Q: The target is a thioesterase domain-containing protein: MTAVGDPGPFSAHLGFRVVRADGDGAVVEADPGPEHLNGGGILHGGYLSALLDSATGWAVHAAGPEGMIAPHVQLNAQFLKAGVAGQPLVCTATCTSVGGRICTTQGEVTQAGRVIARATGTHAVISRG

The starting nanobody, numbered sequentially, is: QVQLVESGGGVVQPGRSLRLSCAASGSTSSIILMGWYRQAPGKQRELVASIVTEDDYTNYADSVKGRFTISRDNSKNTMYLQMNSLKPEDTAVYYCYAYSGPNGDWDIATIKLYWGQGTQVTVSS

Structure prediction before any mutation:
């Protein structure tokens, strides 16, 4: 595992763990509990969006030059299946392009063998290192 | 509609074992996942274990791994939690829960979450 670092306070608060982040992509894991449910009893879309944000951000970080800073300017998420509390989540993300000013990413969240959400991300390069 | 009834709770000494049962009735063929949460006094409800009905894939909280085993009786709509090497911090009300999805689907619009009424487990010397 290369450069697996501090997830930051929000991701740490949500219990996200960076398992891998390298040139081939990023993997972030989570263990959702009852505090992550919406009013209907399934995983909150915002919680899944935060997981996708974390994984795609790590994918950009690992794919770009050392010290590159490229925050999200867009995250577009689709919620495909219900996520449930009590089974682990795996979010995989890849950097689909690294440009001089713009990077793009994609990510998927899987639970119990099912893709439950996916996203695309756009990242603005504000520092090249 | 799914109803869940827990049993098997009680008072035991540290180091001993208990087996909890959760009997499901109603539309049980639509259950896609069953599991256990627990709530200790003054604490939030936390995951203990869960099992996916399609393939019996299990998940456990770190605090119970190696001590607790979740299982299902294939034909009885009953889930079990075998709790070995019990500790005082395992003292809690244990709630059975189930997700129900028509035709085994994890569909956002139709999936439902059901809870049992809870069974008390007390580990005390």
């Amino acid at each position: 595992m290369t450069a697996v670092g501090d997830p930051g306070p929000f991701s740490a608060h949500l219990g996200f763990r960076v398992v891998r982040a390298d040139g081939d992509g990023a993997v972030v894991e989570a263990d959702p509990g009852p505090e992550h449910l919406n009013g209907g009893g399934i995983l909150h879309g915002g919680y899944l969006s935060a997981l996708l944000d974390s994984a795609t951000g790590w994918a950009v970080h690992a794919a770009g030059p050392e010290g590159m800073i490229a925050p999200h300017v867009q995250l577009n998420a689709q919620f495909l299946k219900a996520g449930v509390a009590g089974q682990p989540l795996v979010c995989t993300a890849t950097c689909t392009s690294v440009g001089g000013r713009i990077c793009t990413t994609q990510g998927e969240v899987t639970q119990a063998g099912r893709v439950i959400a996916r996203a695309t991300g756009t990242h603005a390069v504000i520092s090249r290192g | 509609q799914v109803q869940l009834v827990e049993s098997g709770g009680g008072v035991v000494q540290p180091g001993r074992s208990l087996r909890l049962s959760c009997a499901a009735s109603g539309s049980t063929s639509s259950i896609i996942l069953m599991g256990w949460y627990r709530q200790a006094p003054g604490k939030q409800r936390e995951l203990v274990a869960s099992i996916v009905t399609e393939d019996d894939y299990t998940n456990y909280a770190d605090s119970v791994k190696g001590r607790f085993t979740i299982s299902r009786d294939n034909s009885k709509n009953t889930m079990y939690l075998q709790m070995n090497s019990l500790k005082p911090e395992d003292t809690a009300v244990y709630y059975c829960y189930a997700y129900s999805g028509p035709n085994g689907d994890w569909d956002i619009a139709t999936i439902k979450l059901y809870w049992g009424q809870g069974t008390q487990v007390t580990v005390s010397s």

A: Nothing here was measured; all structures and outcomes come from a prediction model.

Q: Is S50Y+V52G predicted to out-bind the starting design?

A: No, it falls far short. In CDR2, S50 hydrogen-bonds to the target's G86 backbone and Q87, while V52 rests against Q87. Both lose these contacts, the nanobody shifts, and its E54 salt bridge to target R114 breaks. Tyrosine may be too bulky here, and glycine too small.

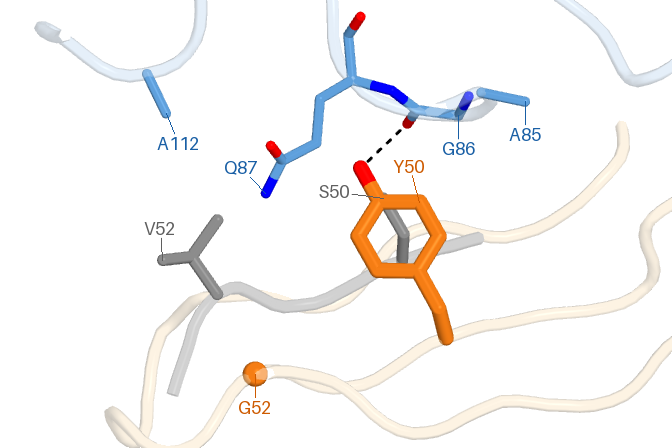
S50Y+V52G near target A85, G86 and Q87, with old side chains gray, new ones orange and target residues blue. Each close-up shows one of several predicted models, with close polar atoms joined by dashes; the text counts only contacts that most of the models share.

Q: How is T28I+Y57K classified for predicted affinity?

A: Affinity-enhancing, making it the best design so far. CDR1 position 28 has no lasting target contact either way. In CDR2, Y57 lies against target Q87, whereas K57 hydrogen-bonds to it through the backbone. That may help, but neither mutation is tested alone.

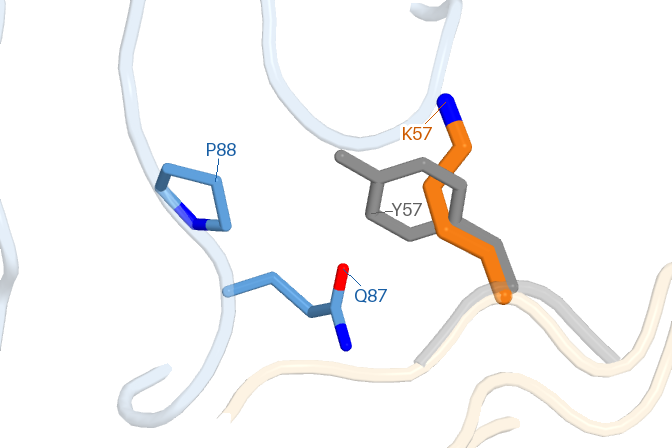
Y57K beside target Q87 and P88.

Q: Does I111M reduce predicted binding?

A: No, binding holds about level, and the mutation is not kept. In CDR3, isoleucine touches target A82, and the longer methionine also reaches I42, without evident benefit.

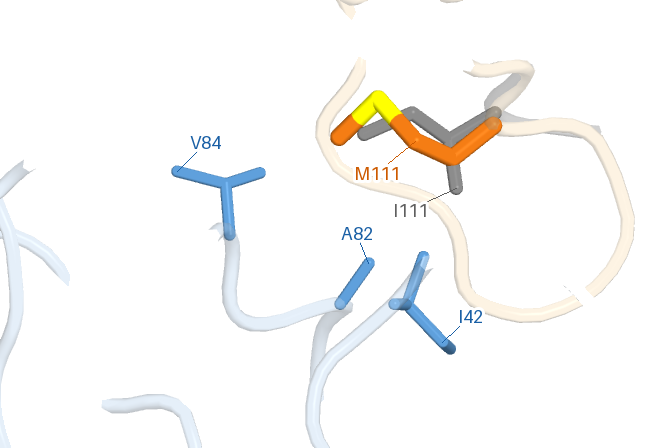
I111M beside target I42, A82 and V84.

Q: Can D105A+D107P+I111Y beat the best design so far?

A: No, it is predicted to fall far short, with no reliable placement on the target. In CDR3, D105 originally has no stable contact, D107 grazes target A82, and I111 sits against it. Proline could distort the loop, or tyrosine crowd it.

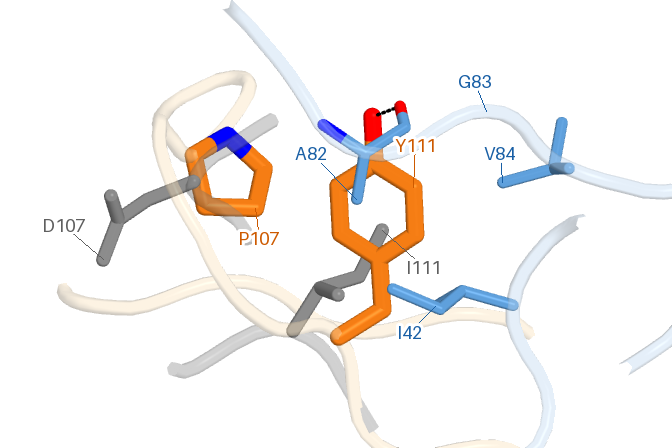
I111Y and D107P near target I42, A82 and V84.

Q: How does E54T+Y97H+L113D classify?

A: Strongly affinity-reducing in the prediction, and its position is uncertain. The mutations remove side chains that hold the target: E54 pairs with target R114, Y97 hydrogen-bonds to the target's A85 backbone, and L113 covers target G41. Burying aspartate there could be costly, though the effects cannot be separated.

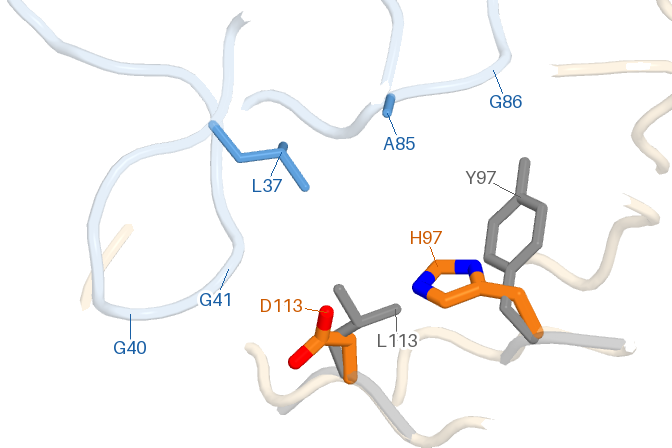
L113D and Y97H, overlaid on the earlier pose, near target G40, G41 and A85.

Q: Does L33F+V52T+Y99L weaken modelled binding?

A: Yes, greatly. CDR3's Y99 hydrogen-bonds to the target backbone at G41 and A85, which leucine's side chain cannot do. The nanobody shifts: L99 meets target I42, F33 in CDR1 trades target Q87 for V84, and T52 only brushes Q87.

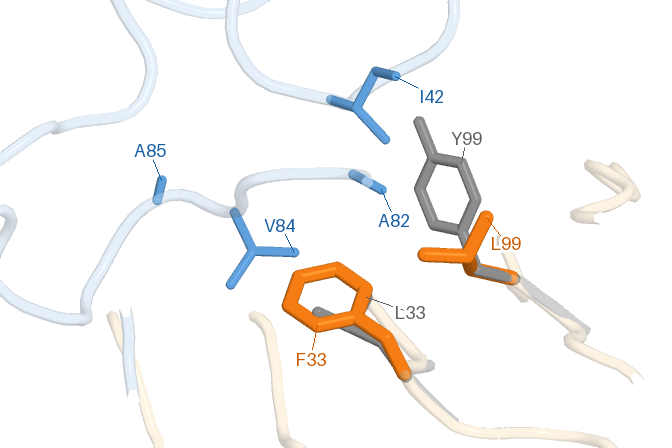
Y99L and L33F near target I42, V84 and A85, with the old binder overlaid on the new pose.

Q: Can I51L+Y99Q out-bind the best design so far?

A: No, it is predicted to fall short. Position 51 skims target Q87 either way. Q99 still touches target V84 but loses both backbone hydrogen bonds, suggesting that polarity without tyrosine's reach is insufficient.

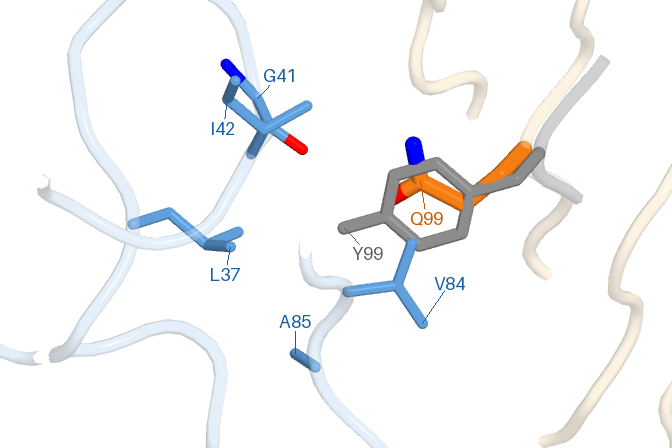
Y99Q near target G41, V84 and A85.

Q: Where does L33F+I108L+K112Q fall in predicted affinity?

A: It is strongly affinity-reducing. F33 spreads from target Q87 onto V84 and G86. In CDR3, L108 keeps target F79, K81 and A82 but trades I42 for L80, while position 112 stays uninvolved. The nanobody's Y97 and Y99 both lose their bonds to target A85, possibly through crowding by phenylalanine.

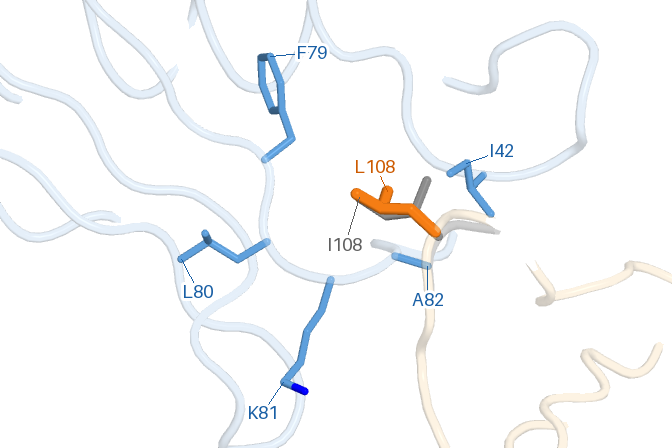
I108L among target I42, F79, L80, K81 and A82.

Q: Does I32V+T53S+I111M reduce predicted binding?

A: No, it increases it, and this becomes the best design so far. M111 again adds target I42, and the nanobody's I108 gains target L80. Positions 32 and 53, in CDR1 and CDR2, make no lasting target contact before or after. Since I111M alone ties, they may contribute indirectly.

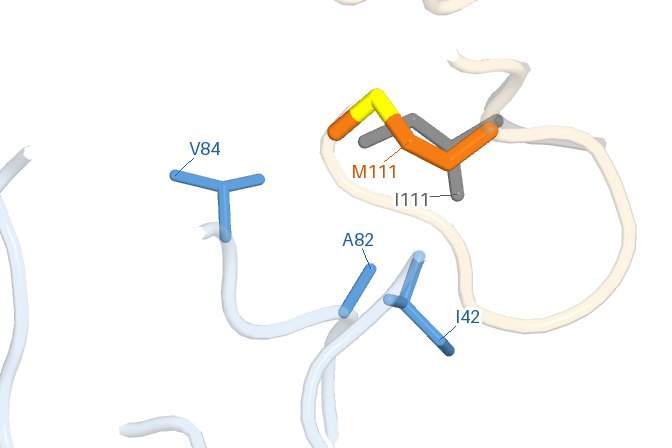
I111M near target I42, A82 and V84.

Q: Can L33T+I108T surpass the best design so far?

A: No, its predicted binding is weaker. T33 only grazes target V84 and Q87, where leucine leans on Q87, and T108 loses target F79 and L80. Small, polar threonine probably fills these spaces poorly.

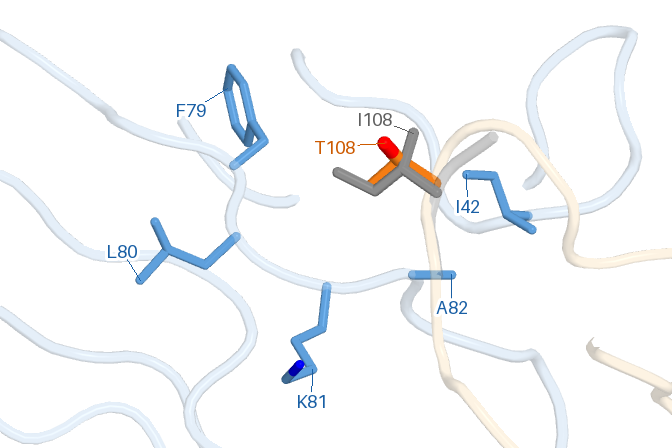
I108T near target I42, F79, L80 and K81.

Q: How would you classify S50I+I108L+L113F?

A: As strongly affinity-reducing in the model, which finds no convincing arrangement. Isoleucine lacks the hydroxyl S50 offers target G86 and Q87, leucine reshapes the contact around target F79, and phenylalanine adds bulk over target G41. Any could be responsible.

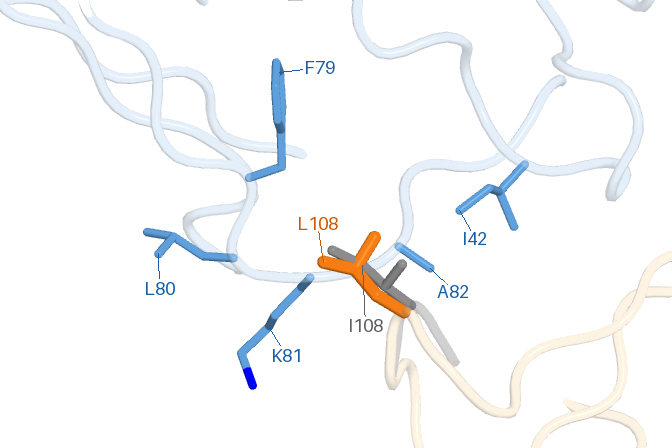
I108L beside target I42, F79 and A82.

Q: Does K57R+Y99L lower predicted binding?

A: Yes, sharply. R57 touches target Q87 without K57's backbone bond. L99 again gives up the bonds to target G41 and A85 and meets I42 as the nanobody shifts. Both shifted mutants carrying Y99L suggest that tyrosine anchors the pose.

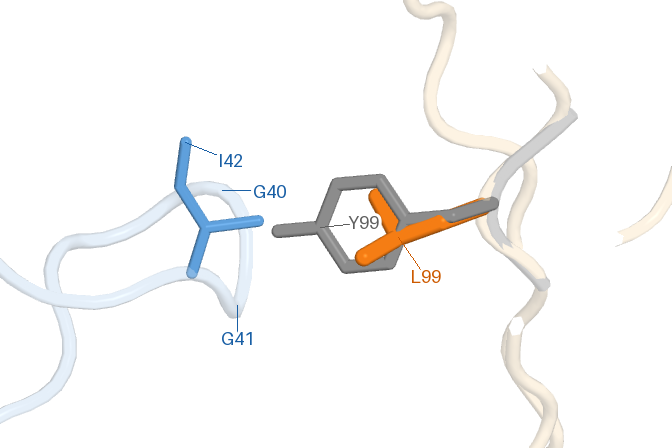
Y99L near target G40, G41 and I42, with the old binder overlaid on the new pose.

Q: Can S50G+I51V outdo the best design so far?

A: No, the prediction puts it far behind. Position 51 remains marginal, while G50 loses serine's hydrogen bonds to target G86 and Q87. With larger replacements also faring badly, the small hydroxyl side chain seems important, although none is tested alone.

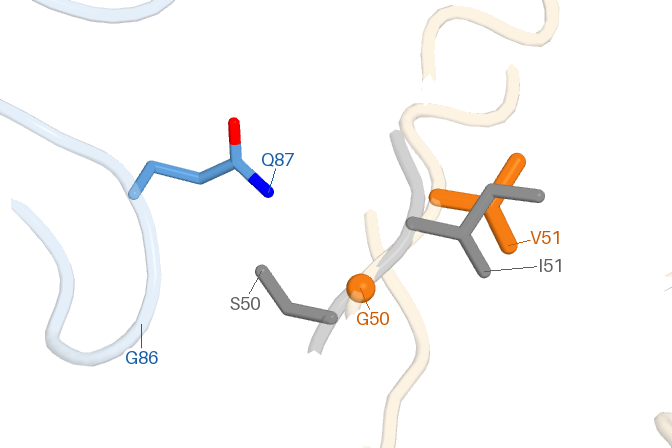
S50G+I51V beside target G86 and Q87.

Q: Which predicted affinity class fits M111H?

A: Affinity-reducing, by a wide margin. Histidine touches target I42 and A82 just as methionine does, and the nanobody's K57 loses its bond to target Q87. The contacts hardly explain so large a drop; a rigid, polar ring may suit this nonpolar patch poorly.

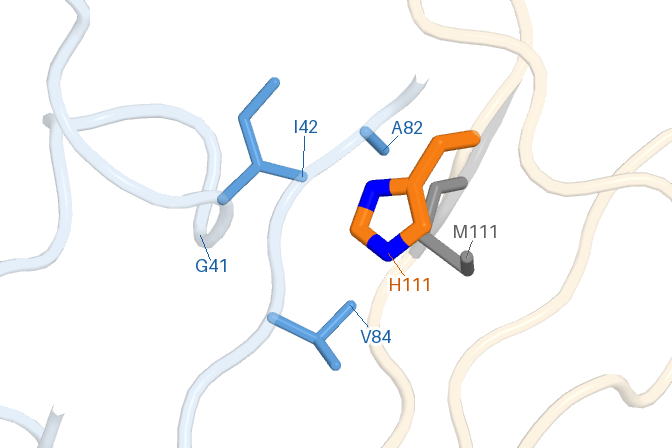
M111H beside target I42, A82 and V84.

Q: Does Y97M reduce computed binding?

A: No, it holds about steady, and the mutation is not kept. Methionine loses tyrosine's hydrogen bond to target A85, but the nanobody's framework Y37 gains one to the target's G86 backbone, perhaps compensating.

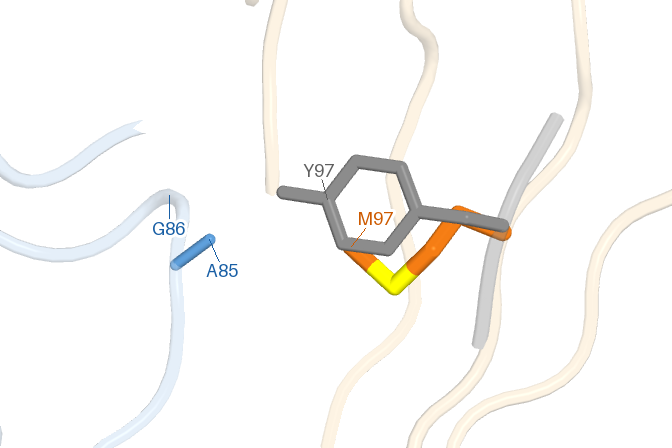
Y97M beside target A85 and G86.

Q: Can Y99V out-bind the best design so far?

A: No, it is predicted to fall short. Valine keeps target V84 but cannot bridge the G41 and A85 backbones. As a single mutation, it shows directly that the model prefers tyrosine here.

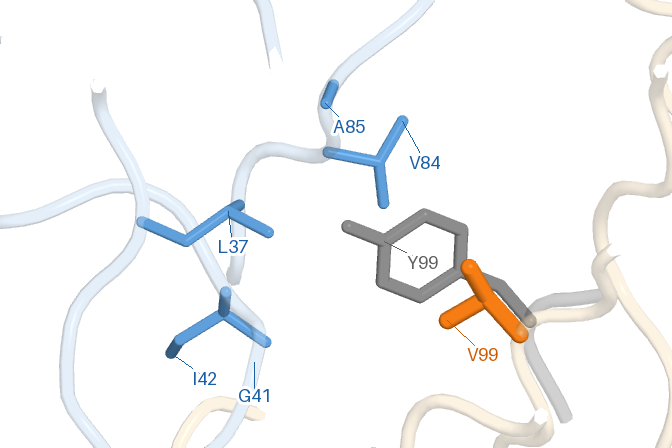
Y99V near target G41, V84 and A85.

Q: How does Y97S classify?

A: Affinity-enhancing in the prediction, so it becomes the best design so far. Serine gives up the bond to target A85 and makes no lasting contact, but the nanobody's Y37 now hydrogen-bonds to the target backbone at both A85 and G86. The small residue probably makes room for Y37, which gains only the G86 bond with methionine.

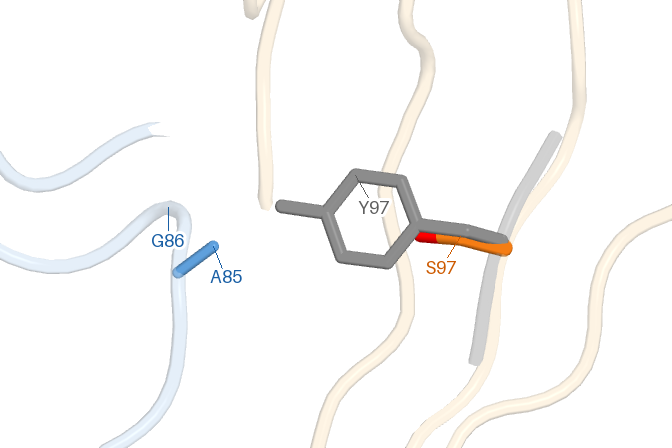
Y97S beside target A85 and G86.

Q: Does L33F reduce predicted binding?

A: Yes, severely. Leucine now touches target V84 and Q87. Phenylalanine adds G86, but the nanobody's S50 loses its bond to target Q87, and its W106 loses target Q111. The ring likely crowds the interface despite touching more of it.

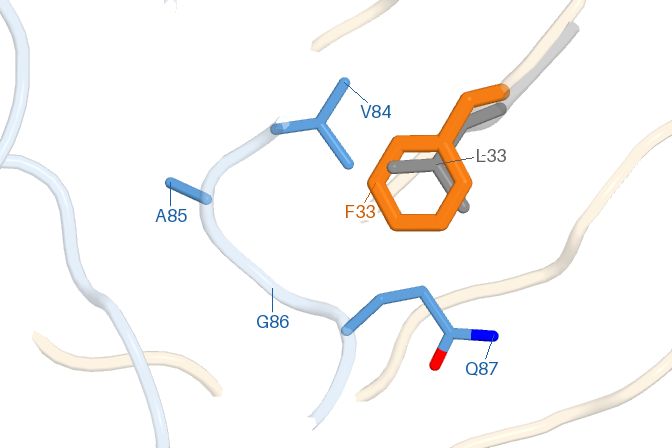
L33F against target V84, G86 and Q87.

Q: Which design is best overall?

A: The one carrying T28I+I32V+T53S+Y57K+Y97S+I111M, confidently placed and predicted to bind far better than the start: QVQLVESGGGVVQPGRSLRLSCAASGSISSIVLMGWYRQAPGKQRELVASIVSEDDKTNYADSVKGRFTISRDNSKNTMYLQMNSLKPEDTAVYYCSAYSGPNGDWDIATMKLYWGQGTQVTVSS

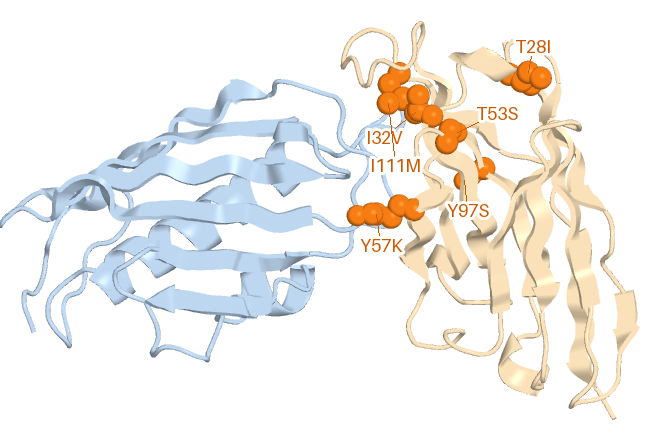
The final complex, with the target pale blue, the binder pale orange and the changed side chains as orange spheres.

Q: What does this target want from a binder?

A: The predictions favor hydrogen bonds to exposed target loop backbone: nanobody Y99 to G41 and A85, Y37 to A85 and G86, and S50 and N59 to G86. A small serine at nanobody position 97 appears to let Y37 take part.

Around these they favor well-fitted nonpolar side chains: nanobody L33 against target V84 and Q87, I108 against target I42 and F79 through A82, and methionine or isoleucine at 111 by target A82. The best design also keeps W106 against target V84, with a backbone bond to A82, and E54 paired with target R114, though neither is tested alone.

They disfavor phenylalanine at nanobody position 33, histidine at 111 and the loss of Y99. Replacing S50 or I108 also looks unfavorable, though only in combined mutants.